A nanobody against ribosomal protein uL22

The target was the bacterial large ribosomal subunit protein uL22, and the binder was a nanobody, numbered sequentially along its chain.

Target sequence: MEVQAITRYARMSPKKMREVARTIQGRKAPEAVDLLGIIPRKSARLIAKTLKSAIANAENNANLSADSLVVKTAVIENGPVLKRFKAAAKGSAAPRRKKMSHIRIVLADGNN

Starting nanobody: QVQLVETGGGLVQAGGSLRLSCATSGFISDYNIMGWYRQAPGKERELVASILSDGFTIYADSVKGRFTISRDNAKNTISLEMNSLKPDDTAVYYCNIILRGRYGEQNWGQGTQVTVSS

All structures and binding outcomes described here are computed predictions, and none comes from an assay.

The first mutant combined I98L and Q106D in CDR3, and predicted binding moved sharply downward from that of the starting design. Leucine lay against target D34 as isoleucine had, while aspartate lost the glutamine's faint contact with target I38. Elsewhere, binder N32 and R100 both let go of target E31, and the backbone of binder G104 lost its hydrogen bond to target D34. New contacts, from binder I58 to target I39 and from binder D61 to target R41, evidently did not compensate. Either mutation could have unsettled the loop, and the starting sequence remained the working design.

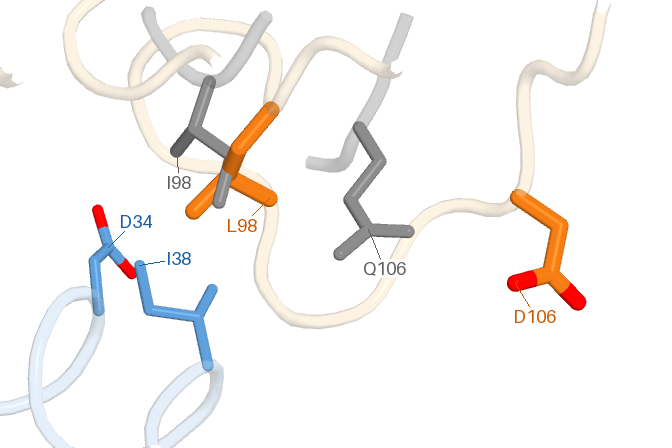
I98L and Q106D near target D34 and I38, with old side chains in gray, new ones in orange and target residues in blue. In every panel, a dashed line is a polar contact in that particular model; the discussion ignores those that don't recur across predictions.

N32F in CDR1, together with F56L in CDR2, left the nanobody a stronger binder in the prediction. Asparagine 32 had rested only against target E31, whereas phenylalanine also reached the neighboring L35. A flat, nonpolar ring is well suited to covering a leucine exposed on a helix. Leucine 56 preserved the contact with target T23, and binder framework residue L47 gained one with target I38. The wider nonpolar coverage was a plausible source of the gain, although the mutations were not tested separately. Both entered the working design.

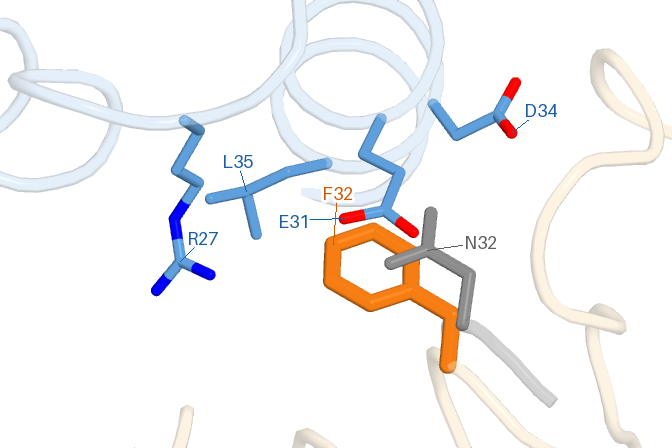
N32F beside target R27, E31, D34 and L35.

Predicted affinity following G101Y in CDR3 turned out essentially unchanged. Glycine had only brushed target E31, while tyrosine lay against target K28 and formed a hydrogen bond with it. An exposed hydrogen bond often earns little, because both partners must give up water to make it, and that may have been the case here. The working design kept its glycine.

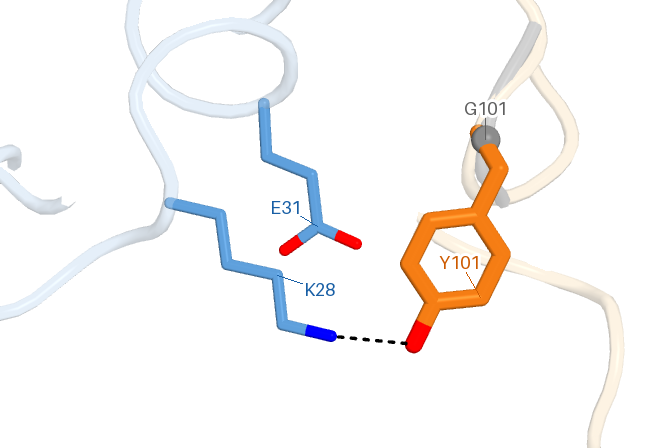
G101Y with target K28 and E31.

For L52M in CDR2 with I98V in CDR3, the computed change in binding was downward. Methionine retained the leucine's contact with target L35 and extended to I38, which binder I58 now also met. However, the shorter valine scarcely reached target D34, and binder L47 came away from target I38 and P40. The mutant appeared to have traded established contacts for less useful ones, and it was set aside.

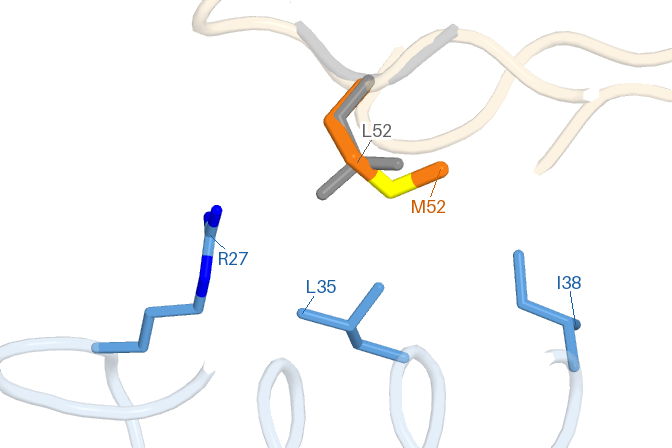
L52M near target R27, L35 and I38.

The pairing of L52I in CDR2 with R102G in CDR3 made the nanobody a better predicted binder. The contacts did not explain this. Isoleucine met target L35 just as leucine had, neither arginine nor glycine at 102 held a steady contact, and binder Y103 actually lost its contact with target P30. Glycine may have allowed CDR3 a more comfortable turn, or the branched isoleucine may have fitted its surroundings better. The two mutations were carried forward together.

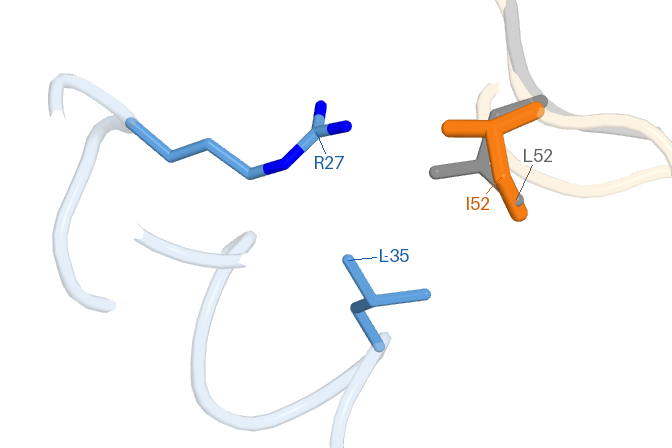
L52I near target R27 and L35.

With F32L in CDR1 and I52F in CDR2, predicted affinity came out lower. In the working design, the ring of F32 spanned target E31, D34 and L35, and leucine kept the acidic pair but fell short of L35. The new phenylalanine at 52 maintained that position's contact with target L35 and added R27. An aromatic ring in CDR2 thus did not seem to substitute for one in CDR1, though it might also have carried a cost of its own. Neither mutation was kept.

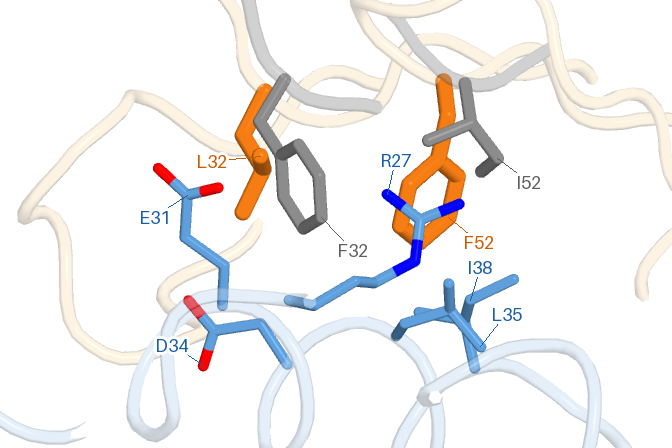
F32L and I52F among target R27, E31, D34, L35 and I38.

The next mutant carried I58Q in CDR2 and G104L in CDR3, and predicted binding fell steeply. The nanobody could not be placed reliably on the target, so only the former contacts offered clues. Isoleucine 58 had rested against I39 in a target loop, a nonpolar partner ill matched to a glutamine amide. Glycine 104 had hydrogen-bonded through its backbone to target D34, a close approach that a side chain might obstruct. Either change could have been responsible, and the working design stood.

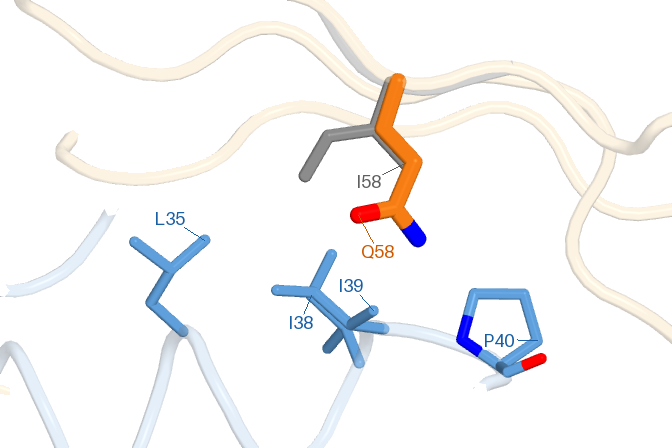
I58Q, with the mutant laid onto the earlier design's pose, near target L35, I38, I39 and P40.

R100K, alone in CDR3, left the nanobody a stronger binder by computation. Arginine had formed a salt bridge with target E31, which lysine only grazed. In its place, the backbone of binder G101 formed a hydrogen bond to E31. Binder I33 also gained contact with target L35 and binder Y103 returned to target P30, while a salt bridge between binder D61 and target R41 disappeared. The slimmer lysine probably let the loop settle against the helix while preserving a positive charge near its acidic face. K100 joined the working design.

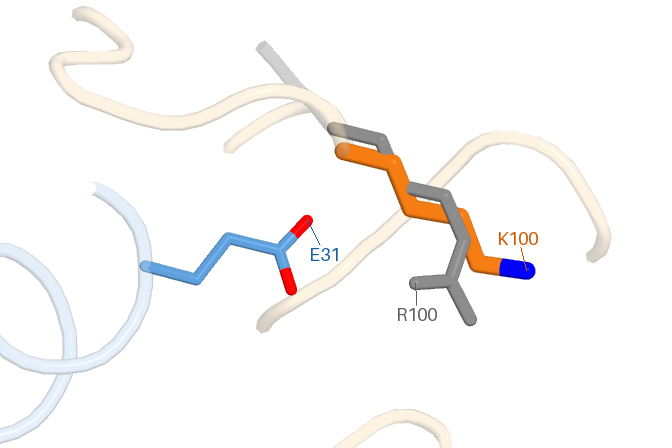
R100K beside target E31.

Modelled affinity following K100Y, at the same position, turned out far lower. Lysine had made only slight contact with target E31, yet with tyrosine there was no dependable bound arrangement at all. Tyrosine removed the positive charge shared by arginine and lysine and replaced a flexible chain with a rigid ring. The result suggested that charge, shape or both mattered here even without a salt bridge. Lysine was retained.

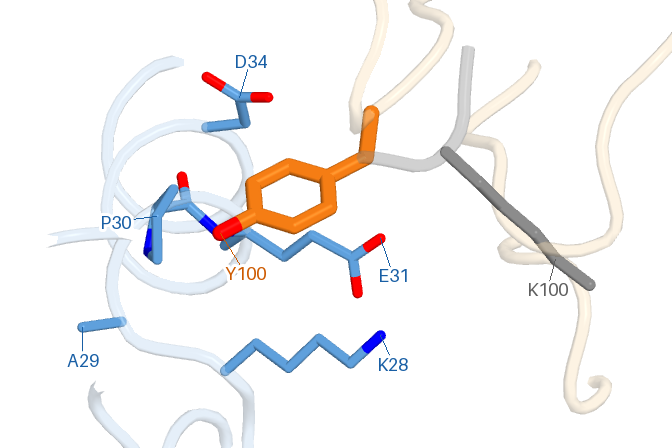
K100Y, with the mutant laid onto the earlier design's pose, near target K28, A29, P30, E31 and D34.

L56G in CDR2 and G104S in CDR3 together sent predicted binding far downward. Again no trustworthy complex emerged. Glycine at 56 removed the side chain that had covered target T23, and serine at 104 added one where the backbone had bonded to target D34. Both replacements of G104 had now accompanied the loss of a defined binding mode, which was consistent with a need for glycine but did not establish it, since each came with another mutation. The mutant was discarded.

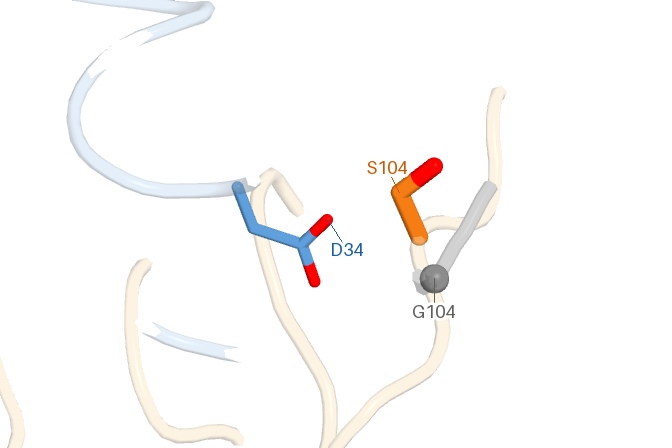
G104S, with the mutant laid onto the earlier design's pose, beside target D34.

Combining L56F in CDR2 with G102Y in CDR3 yielded a much weaker predicted binder. The restored phenylalanine met target T23 as leucine had. Glycine 102 had by now come to lie lightly against target P30, E31 and D34, but tyrosine found no lasting partner. Binder F32 lost target D34 and L35, and binder I33 lost L35 as well, although binder I58 picked up target I38. Bulk at 102 may have shifted the nanobody on the helix, but a contribution from F56 could not be excluded. Neither change was adopted.

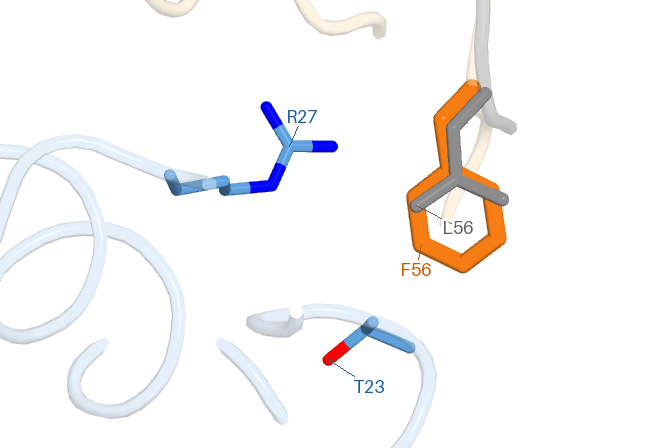
L56F near target T23 and R27.

Affinity following G102A alone was computed to be lower. Alanine gave up the glycine's light contacts with target P30, E31 and D34. Binder F32 and I33 both lost target L35, and the backbone bond from binder G101 to target E31 vanished, in exchange for a salt bridge from binder D61 to target R41 and a hydrogen bond from binder Y103 to target D67. Since a single methyl group was enough to do this, the loop probably depended on glycine's small size or backbone freedom. G102 stayed.

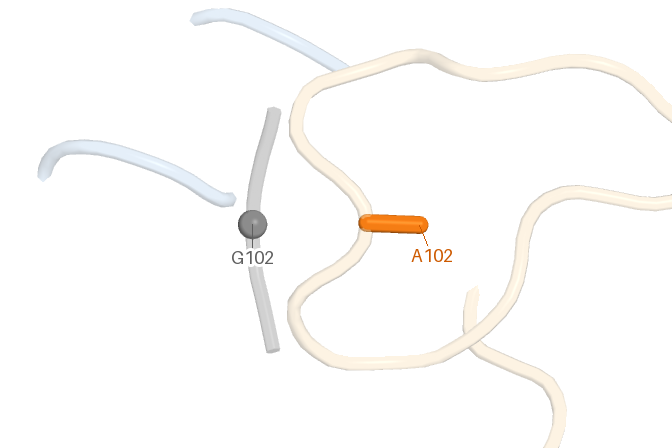
G102A, with the old binder laid onto the new pose and no target residue close enough to be drawn.

For F32W in CDR1, the predicted direction of binding was steeply downward. Phenylalanine in the working design covered target R27, E31, D34 and L35, and tryptophan held all of these except L35. In CDR3, binder G101 and Y103 lost their backbone bonds to target E31 and D34, respectively, and Y103 also left target V33. The salt bridge from binder D61 to target R41 reappeared, once more in a poorer mutant. The larger ring seemed to fit badly enough to disturb the neighboring loop, and phenylalanine was kept.

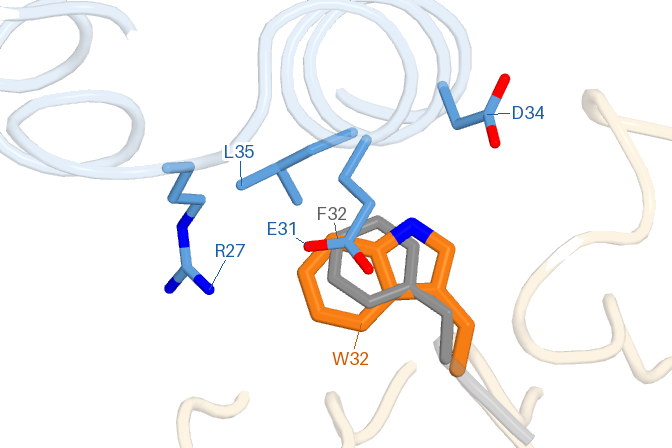
F32W against target R27, E31, D34 and L35.

I58V in CDR2, paired with G102Y in CDR3, left the nanobody a far weaker binder in the model. Valine still reached target I39, while tyrosine again lost the glycine's glancing contacts and made no steady ones. Binder I33 parted from target L35, binder L47 from target I38, and the backbone of binder Y103 from target D34. Given the alanine result, position 102 was the likelier culprit, though the valine was never examined alone. The working design was unchanged.

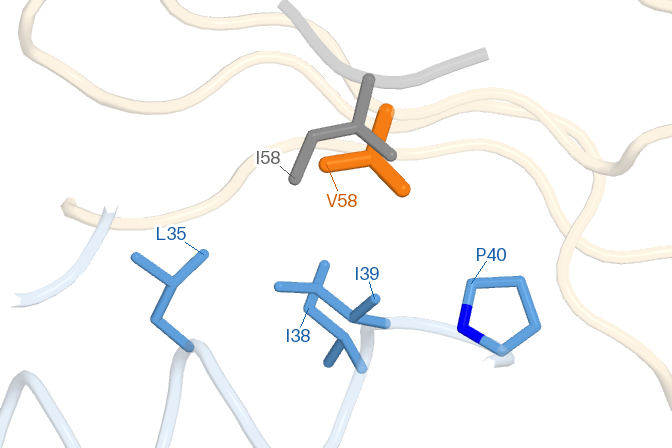
I58V near target L35, I38, I39 and P40.

With F32V in CDR1 and G102D in CDR3, predicted affinity turned out much lower. No reliable placement on the target was found. Valine was probably too short to cover the stretch from target R27 to L35 that phenylalanine had spanned. Aspartate put a side chain where even alanine had been unfavorable, and brought a negative charge toward target E31 and D34. The two effects could not be separated, and both mutations were dropped.

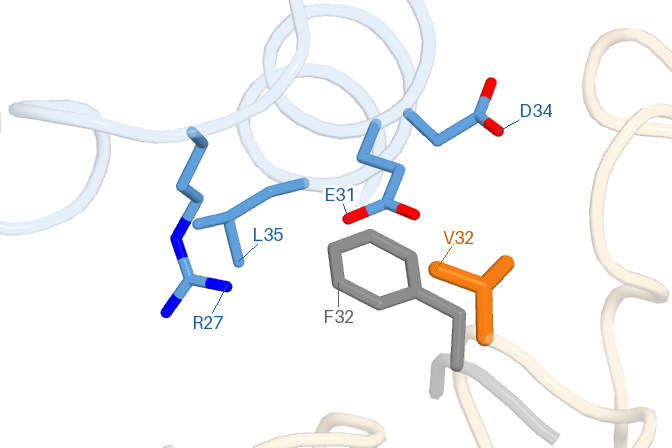
F32V, with the mutant laid onto the earlier design's pose, near target R27, E31, D34 and L35.

S50M in CDR2 with Y103I in CDR3 moved computed binding strongly downward. Serine had only skimmed target I38, and methionine made a fuller contact with I39. Tyrosine, however, had lain across target P30, V33 and A66 while its backbone bonded to D34, and isoleucine retained just a faint touch on D34. Binder F32 and I33 also lost target D34, and binder I98 gained target I38 as binder L47 lost it. Removal of the broad aromatic surface was the more obvious explanation, although methionine may have shared in the damage. This mutant was not carried forward.

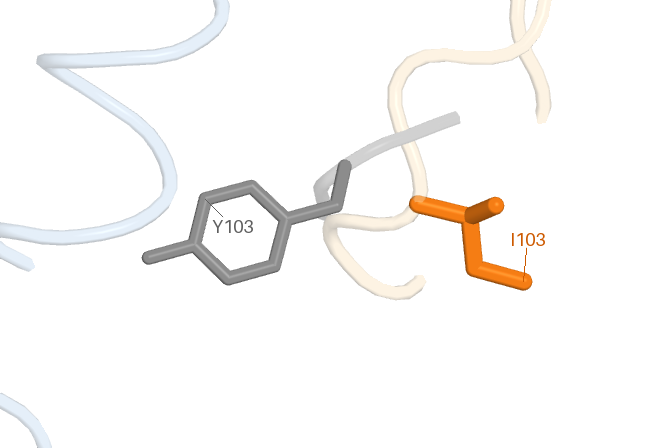
Y103I, with the old binder laid onto the new pose and no target residue close enough to be drawn.

The best design overall was the one reached with R100K, which also carried N32F, L52I, F56L and R102G. It was predicted to bind far better than the starting nanobody, and its interface was modelled with confidence.

Final nanobody: QVQLVETGGGLVQAGGSLRLSCATSGFISDYFIMGWYRQAPGKERELVASIISDGLTIYADSVKGRFTISRDNAKNTISLEMNSLKPDDTAVYYCNIILKGGYGEQNWGQGTQVTVSS

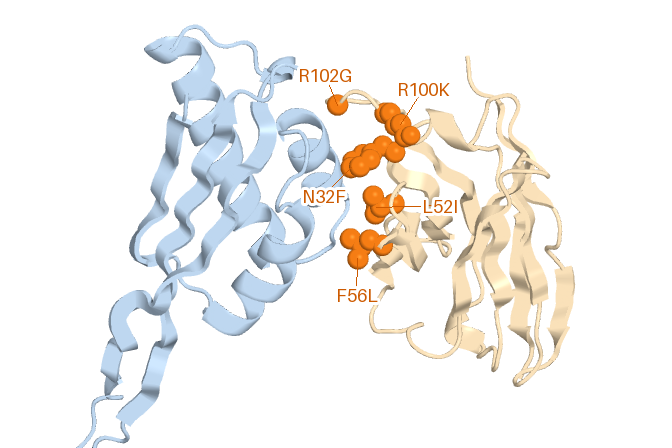
The whole final complex, with the target in pale blue, the binder in pale orange and the side chains that differ from the start as orange spheres.

The predictions favored a binder that covered the nonpolar residues of the target's P30 to I38 helix and met its acidic E31 and D34 with backbone hydrogen bonds. At binder position 32, phenylalanine suited best, reaching target L35 where asparagine, leucine and tryptophan did not. Aliphatic side chains supplied most of the remaining cover: binder I33 and I52 on target L35, binder L47 on target I38 and P40, binder L56 on target T23, and binder I58 on target I39. Binder D54 formed a salt bridge with target R27, while binder K64 remained near the like charge of target R41; neither position was varied.

In CDR3, the predictions favored lysine over arginine or tyrosine at 100 and glycine at 102. They also supported keeping I98, Y103 and G104, although these were changed only in paired mutants. The backbones of binder G101, Y103 and G104 carried the hydrogen bonds to the helix, and the Y103 ring covered target P30, V33 and A66. The changes to avoid were a side chain at 102, a larger or smaller residue at 32, and peripheral contacts, such as the salt bridge to target R41, gained at the expense of that close fit to the helix.